Client: A lone tryptophan sits in a helix at the site on my target, a DUF2007 domain-containing protein from Pseudomonadota. What does this surface want from a nanobody?

Target: MRTVYEASNSIEAHILQGFLMQEGIATQVVGAYLQGGMGELPAQGFVRLLVGEDDYERARAAIARWEAASPLP

Starting nanobody: QVQLQESGGGLVQPGGSLRLSCIASGRTSSRSDFGWFRQVPGKERTFVSGISSDGGYTYYVNSVKGRFTISRDRAKNTVYLQMNSLKPEDTAVYYCAAARRGDRGEYWGQGTQVTVSS

The two are predicted to dock like this:
């Protein structure tokens, strides 16, 4: 399993996982804890999306399309 | 902050249709990606459909593809989920969720119940 994307929150991670699954890419979400649920504590780390090594390039290509449609602010 | 309010759930017979609405408010809602998730009691919340912040990309899990349509009315800050050909397996609480890339905020609605039964 390789990390293919680091999401800043669990909703972004799950939306992107859904898009990768539509591409036929089995995707695991790791670190989807209560971001922001620790009161004023800063969220630590990122929610990671993991894919199999054989799917890495397909996953990066799909993510690039998603990033183009959801640009950083 | 993004505030989300779902509506449109209800009881419907198999083969029926419902349209869910998610009214988004708040300063950054127009720049958010939106997703619909659903949850059956005792199970984890699962992704159903999503739409990118610019509306150019939509996604559907295989079990709803061809039956559900996500859309967005930017003027009303509203995201819709048109659910056609409903099946008992679609029974769940449906949640609207919003996120921006690079933003740590997680925004969820309170959920709307959809029940498909005879």
């Amino acid at each position: 399993m390789r990390t293919v994307y680091e999401a800043s929150n669990s909703i972004e991670a799950h939306i992107l996982q859904g898009f990768l699954m539509q591409e036929g890419i089995a995707t695991q979400v790791v670190g989807a804890y209560l971001q922001g649920g620790m009161g004023e504590l800063p969220a630590q780390g990122f929610v990671r999306l993991l894919v199999g090594e054989d799917d890495y390039e397909r996953a990066r290509a799909a993510i690039a399309r998603w990033e183009a449609a959801s640009p950083l602010p | 902050q993004v505030q989300l309010q779902e509506s449109g759930g209800g009881l419907v017979q198999p083969g029926g249709s419902l349209r869910l609405s998610c009214i988004a408010s708040g300063r950054t809602s127009s720049r958010s990606d939106f997703g619909w998730f659903r949850q059956v009691p005792g199970k984890e919340r699962t992704f159903v459909s999503g739409i990118s912040s610019d509306g150019g990309y939509t996604y559907y899990v295989n079990s709803v593809k061809g039956r559900f349509t996500i859309s967005r009315d930017r003027a009303k800050n509203t995201v819709y989920l048109q659910m056609n050909s409903l099946k008992p397996e679609d029974t769940a609480v449906y949640y609207c969720a919003a996120a921006r890339r690079g933003d740590r905020g997680e925004y969820w609605g309170q959920g709307t119940q959809v029940t498909v039964s005879s």

Consultant: Every structure and binding outcome here is computed, not measured. Numbering is sequential along each chain, not an antibody scheme, and residues are the nanobody's unless I or you call them the target's. Each round mutates the parent sequence, the best design so far.

Client: Y59 in CDR2 rests against target F19. Is predicted binding better after Y59H?

Consultant: Better, yes. H59 meets target G18 and the pose shifts, bringing D33 onto target I15 and framework F37 onto target I11. The smaller ring may allow a better seating. Y59H is carried forward.

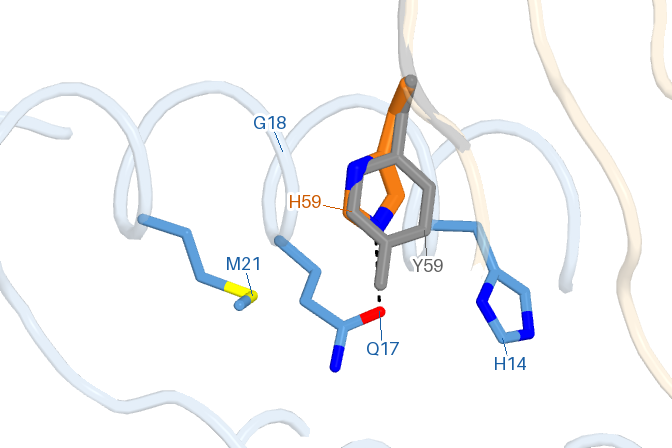
Y59H near target H14, Q17 and G18, with the old side chain gray, the new one orange and target residues blue. Only one of the repeated predictions is pictured each time, with dashes for its possible hydrogen bonds; the text follows the consensus of the predictions, so the two can differ.

Client: D33 in CDR1 now lies against target I15. If built, would D33E beat the parent sequence?

Consultant: Probably not; they are predicted to be about even. E33 keeps that contact, so the extra length apparently adds little.

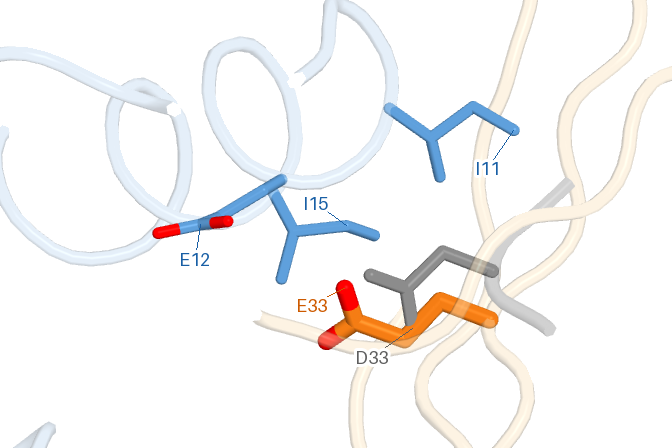
D33E near target I11, E12 and I15.

Client: R31 in CDR1 grazes target P73, and D54 in CDR2 has no stable partner. In CDR3, A99 meets target N9 and R104 target F46. Is R31I+D54E+A99E+R104G likely to harm binding?

Consultant: Yes, severely, by prediction. No reliable pose emerges, so contacts cannot say which mutation is responsible.

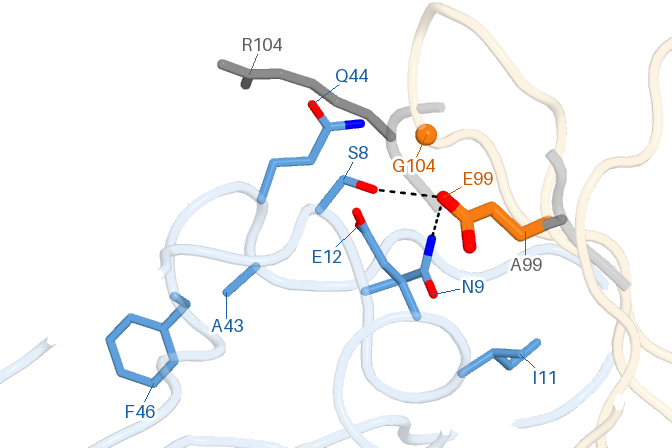
A99E and R104G near target N9, E12 and F46.

Client: R101 in CDR3 lies against target E12, W66 and E67. R101Y would impair recognition: true?

Consultant: True, predicted recognition suffers. Y101 only brushes target L72, and neighboring backbone hydrogen bonds to target N9 and E12 disappear. Arginine's positive charge probably suits the two glutamates.

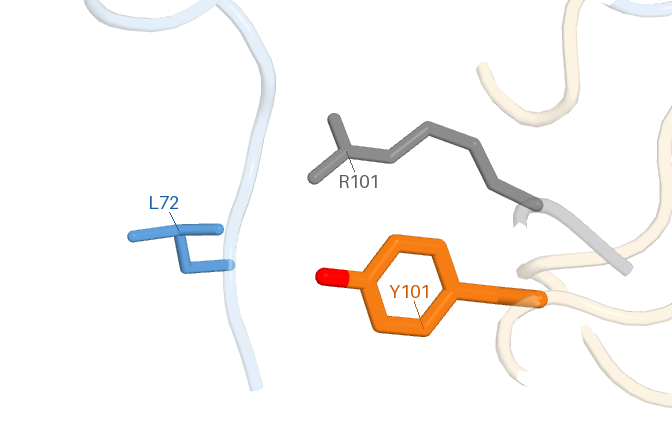
R101Y near target L72.

Client: G35 in CDR1 just reaches target I11. Would G35F gain or lose affinity?

Consultant: It is predicted to lose a great deal, with no dependable pose. There may be no room for a ring so near that isoleucine.

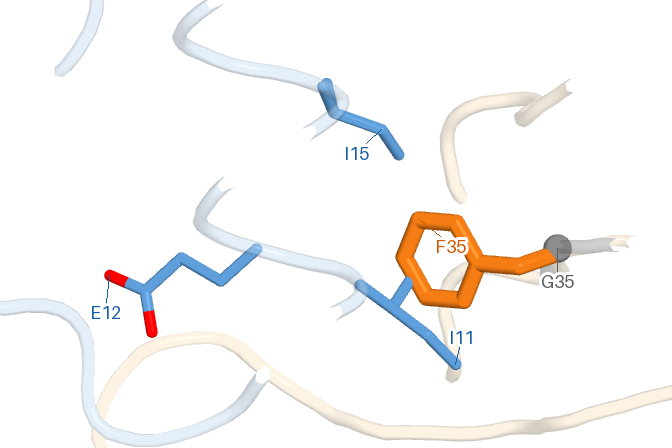
G35F overlaid on the earlier pose, near target I11, E12 and I15.

Client: Back to R101, against target E12, W66 and E67. Is binding better after R101S?

Consultant: No, it is predicted to be worse. S101 merely skims target P73. Both a ring and a small polar group fall short, suggesting that reach and charge matter here.

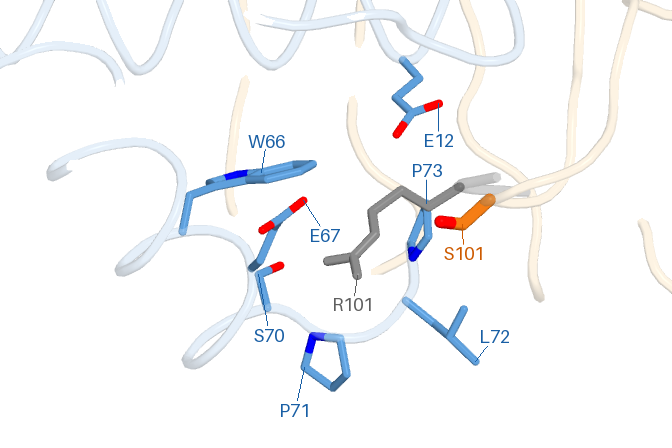
R101S near target E12, W66, E67 and P73.

Client: In CDR2, S52 grazes target I15 and S53 has no regular contact. A99 and the R100 backbone engage target N9. Would S52E+S53R+A99T+R100I outdo the parent sequence?

Consultant: Probably not; it is expected to fall short. In a shifted pose, E52 brushes target A69 and S70, R53 hydrogen-bonds to target P71, T99 bonds to target N9, and I100 meets target P73. The G105 backbone bond to target S8 is lost, which perhaps helps offset those gains.

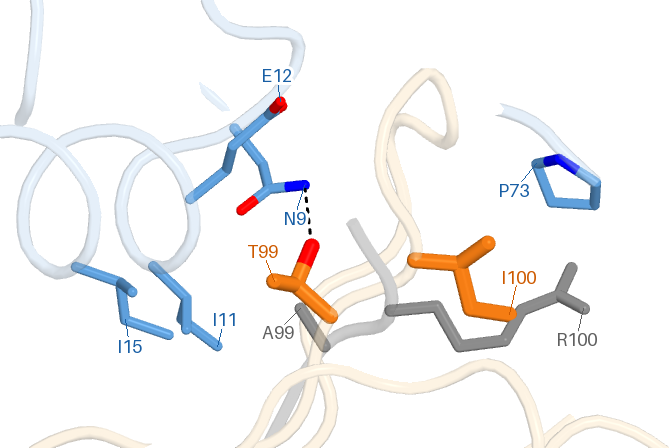
A99T and R100I near target N9, I11 and P73.

Client: In CDR1, D33 contacts target I15, while F34 and G35 skim target I11. Is D33E+F34L+G35R likely to be harmful?

Consultant: Yes, the predicted loss is large, and the pose is uncertain. D33E alone is neutral, and G35F makes bulk at 35 suspect, but F34L may contribute.

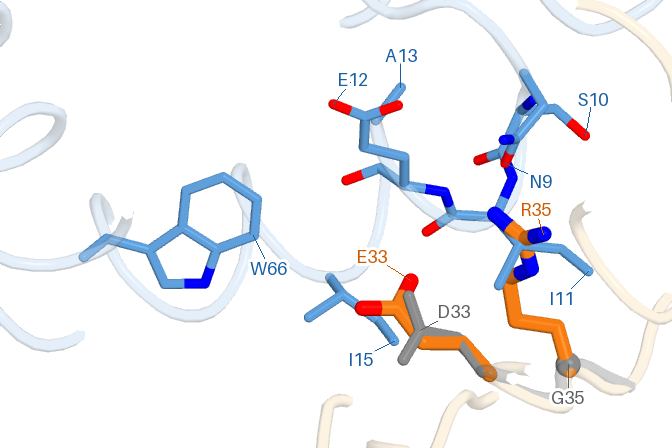
G35R and D33E overlaid on the earlier pose, near target I11, E12 and I15.

Client: S53 has no consistent partner. Is it true that S53V would impair recognition?

Consultant: Not true; modelled recognition stays steady. V53 finds no partner either, which probably explains the indifference. The parent sequence stands.

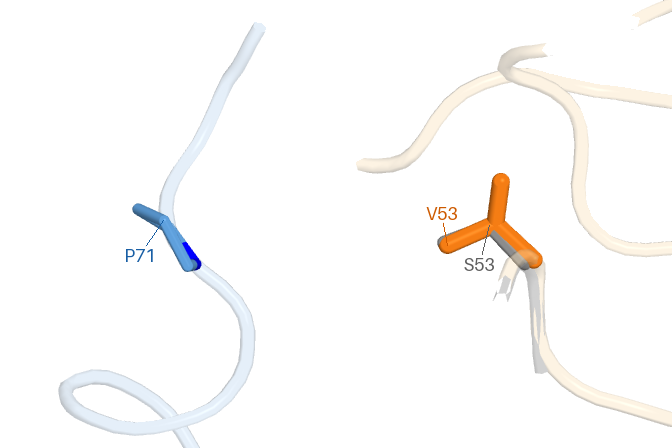
S53V near target P71.

Client: D33G removes the side chain resting on target I15. Is affinity likely to rise or fall?

Consultant: It is predicted to fall. G33 hardly reaches that isoleucine, and G105 loses its bond to target S8, despite new framework contacts with target L34. Since glutamate is tolerated, position 33 seems to need a side chain to fill the space.

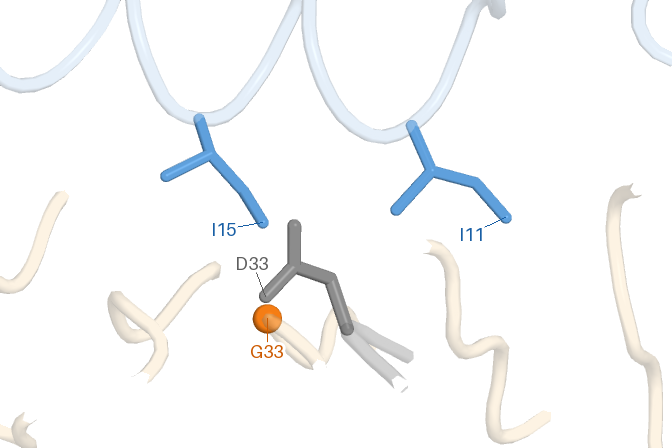
D33G near target I11 and I15.

Client: D33 meets target I15, D54 is free, R101 meets target E12, W66 and E67, and R104 meets target F46. Is binding better after D33N+D54S+R101S+R104G?

Consultant: No, computed binding is worse. The pose moves: N33 keeps target I15, S54 reaches target P71, S101 hydrogen-bonds to target E12 and G104 grazes target L41. CDR3 backbone bonds to target S8 and E12 vanish. R101S hurts alone, so it plausibly contributes.

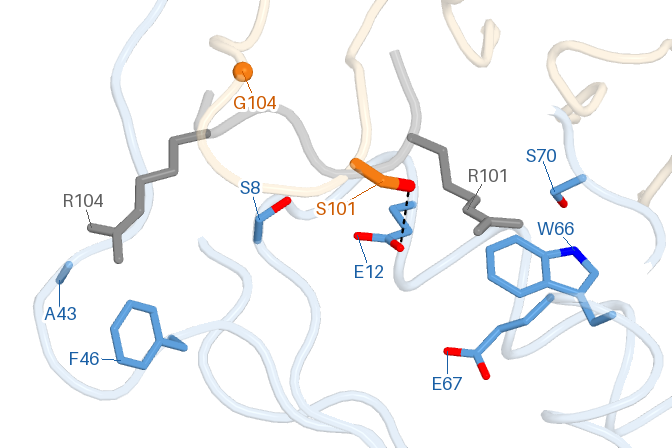
R101S and R104G near target E12, F46 and W66.

Client: R31 brushes target P73, Y57 in CDR2 lies on target F19 and W66, and R104 on target F46. Would R31E+Y57R+R104M beat the parent sequence?

Consultant: Most likely, yes, by prediction, and all three are carried forward. E31 and R57 keep the same partners, while M104 retains target F46 and adds target S8. Such similar contacts do not really explain the gain.

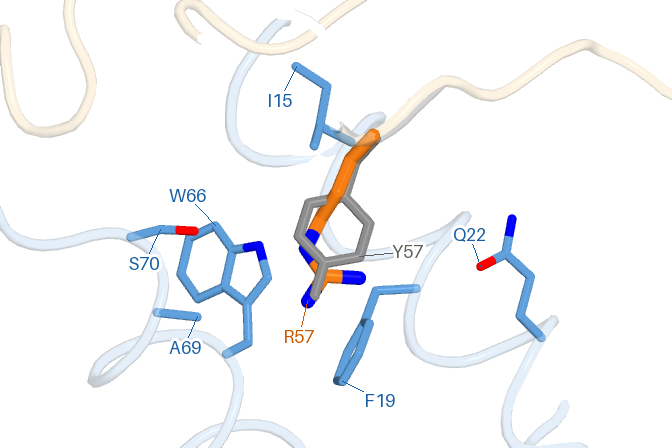
Y57R near target F19 and W66.

Client: R57 lies on target F19 and W66, and H59 touches target G18 and hydrogen-bonds to target Q17. In CDR3, the G102 backbone bonds to target S8 and E12, and that of D103 to target N9. Is R57T+H59Y+G102H+D103V likely to hurt?

Consultant: Yes, predicted binding is far worse. T57 disengages, Y59 takes up target I15, F19 and W66, and V103 keeps its bond. H102 makes only glancing contacts, and R101 loses salt bridges to target E12 and E67. A side chain at 102 may distort the loop, though no mutation is isolated.

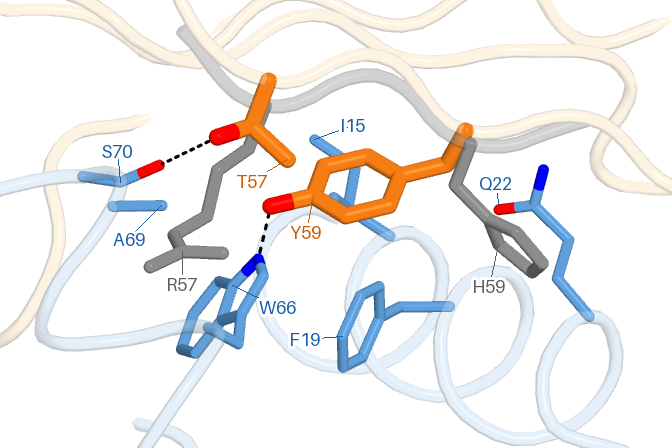
H59Y and R57T near target I15, F19 and W66.

Client: F34 grazes target I11, and G50 in CDR2 target I15. The D103 backbone bonds to target N9, and M104 contacts target S8 and F46. F34Y+G50T+D103V+M104R would impair recognition: true?

Consultant: Not true; predicted recognition improves, and this becomes the parent sequence. T50 fits against target I11 and I15, while the restored R104 adds a hydrogen bond to the target G45 backbone. Y34 and V103 keep the earlier contacts. Threonine's methyl may fill a hydrophobic gap, but the credit belongs to the set.

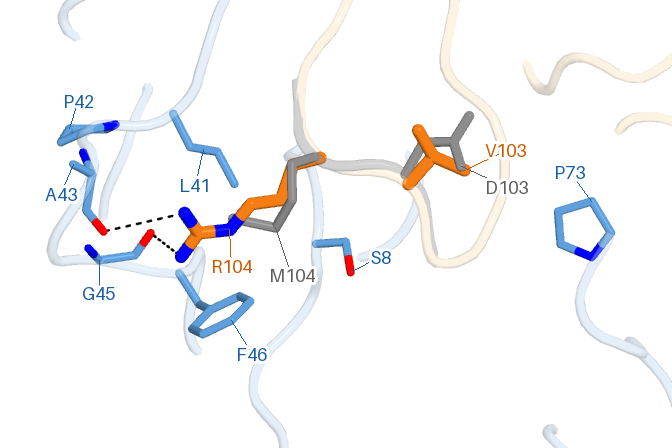
M104R and D103V near target S8, G45 and F46.

Client: E106 in CDR3 touches target N9 and hydrogen-bonds to the side chain and backbone of target S10. Would E106I gain or lose affinity?

Consultant: It is expected to lose affinity. I106 touches both residues, but its side chain cannot accept hydrogen bonds, which is the likely cost.

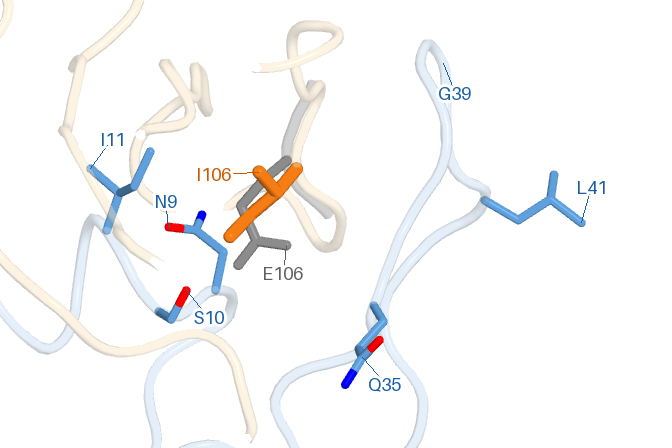
E106I near target N9 and S10.

Client: R101 spans target E12, W66, E67, S70 and L72. G102 bonds to target S8 and E12, and R104 engages target S8, G45 and F46. Is binding better after R101Y+G102E+R104Y?

Consultant: No, it is modelled as far worse. Y101 keeps only target E12, and Y104 contacts target S8 and Q44. E102 lands near target E12 and E67, so repulsion probably compounds the loss of R101.

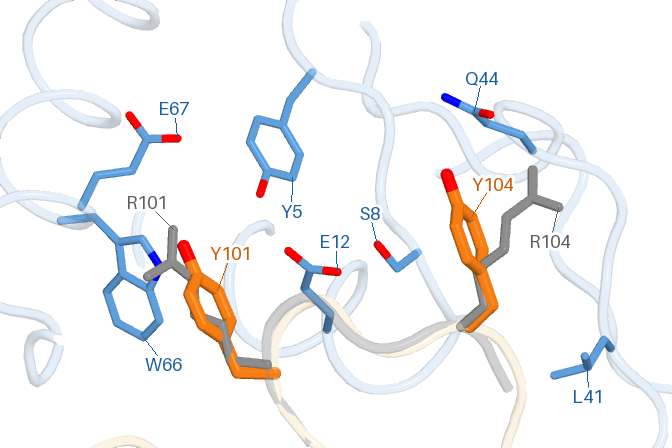
R101Y and R104Y near target S8, E12 and Q44.

Client: Which design is best overall?

Consultant: The one carrying R31E+F34Y+G50T+Y57R+Y59H+D103V. It is predicted to bind far better than the start, with a confidently modelled interface.

Final nanobody: QVQLQESGGGLVQPGGSLRLSCIASGRTSSESDYGWFRQVPGKERTFVSTISSDGGRTHYVNSVKGRFTISRDRAKNTVYLQMNSLKPEDTAVYYCAAARRGVRGEYWGQGTQVTVSS

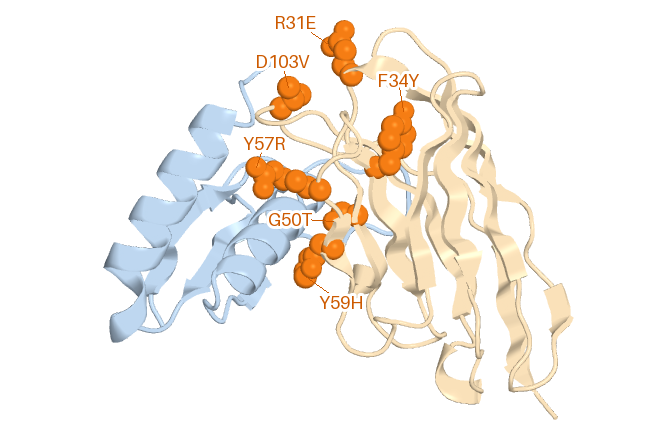
The final complex, with the target pale blue, the binder pale orange and side chains that differ from the start as orange spheres.

Client: So what does this target want?

Consultant: The predictions favor a CDR3 whose backbone hydrogen-bonds to target S8, N9 and E12. They favor long, positive R101 beside target W66 and its neighboring glutamates, and an acceptor like E106 at target S10. Glycine probably suits 102, while arginine or methionine at 104 can cover target F46.

Around target I11 and I15, they favor aspartate or glutamate at 33, glycine at 35, framework F37 and, on evidence from a combination, threonine at 50. Histidine is preferred to tyrosine at 59, by target Q17 and G18, and R57 can lie across target F19 and W66.

They argue against bulk at 35, removing the side chain at 33, replacing R101, making 106 hydrophobic, and probably adding an acid at 102 beside target E12 and E67.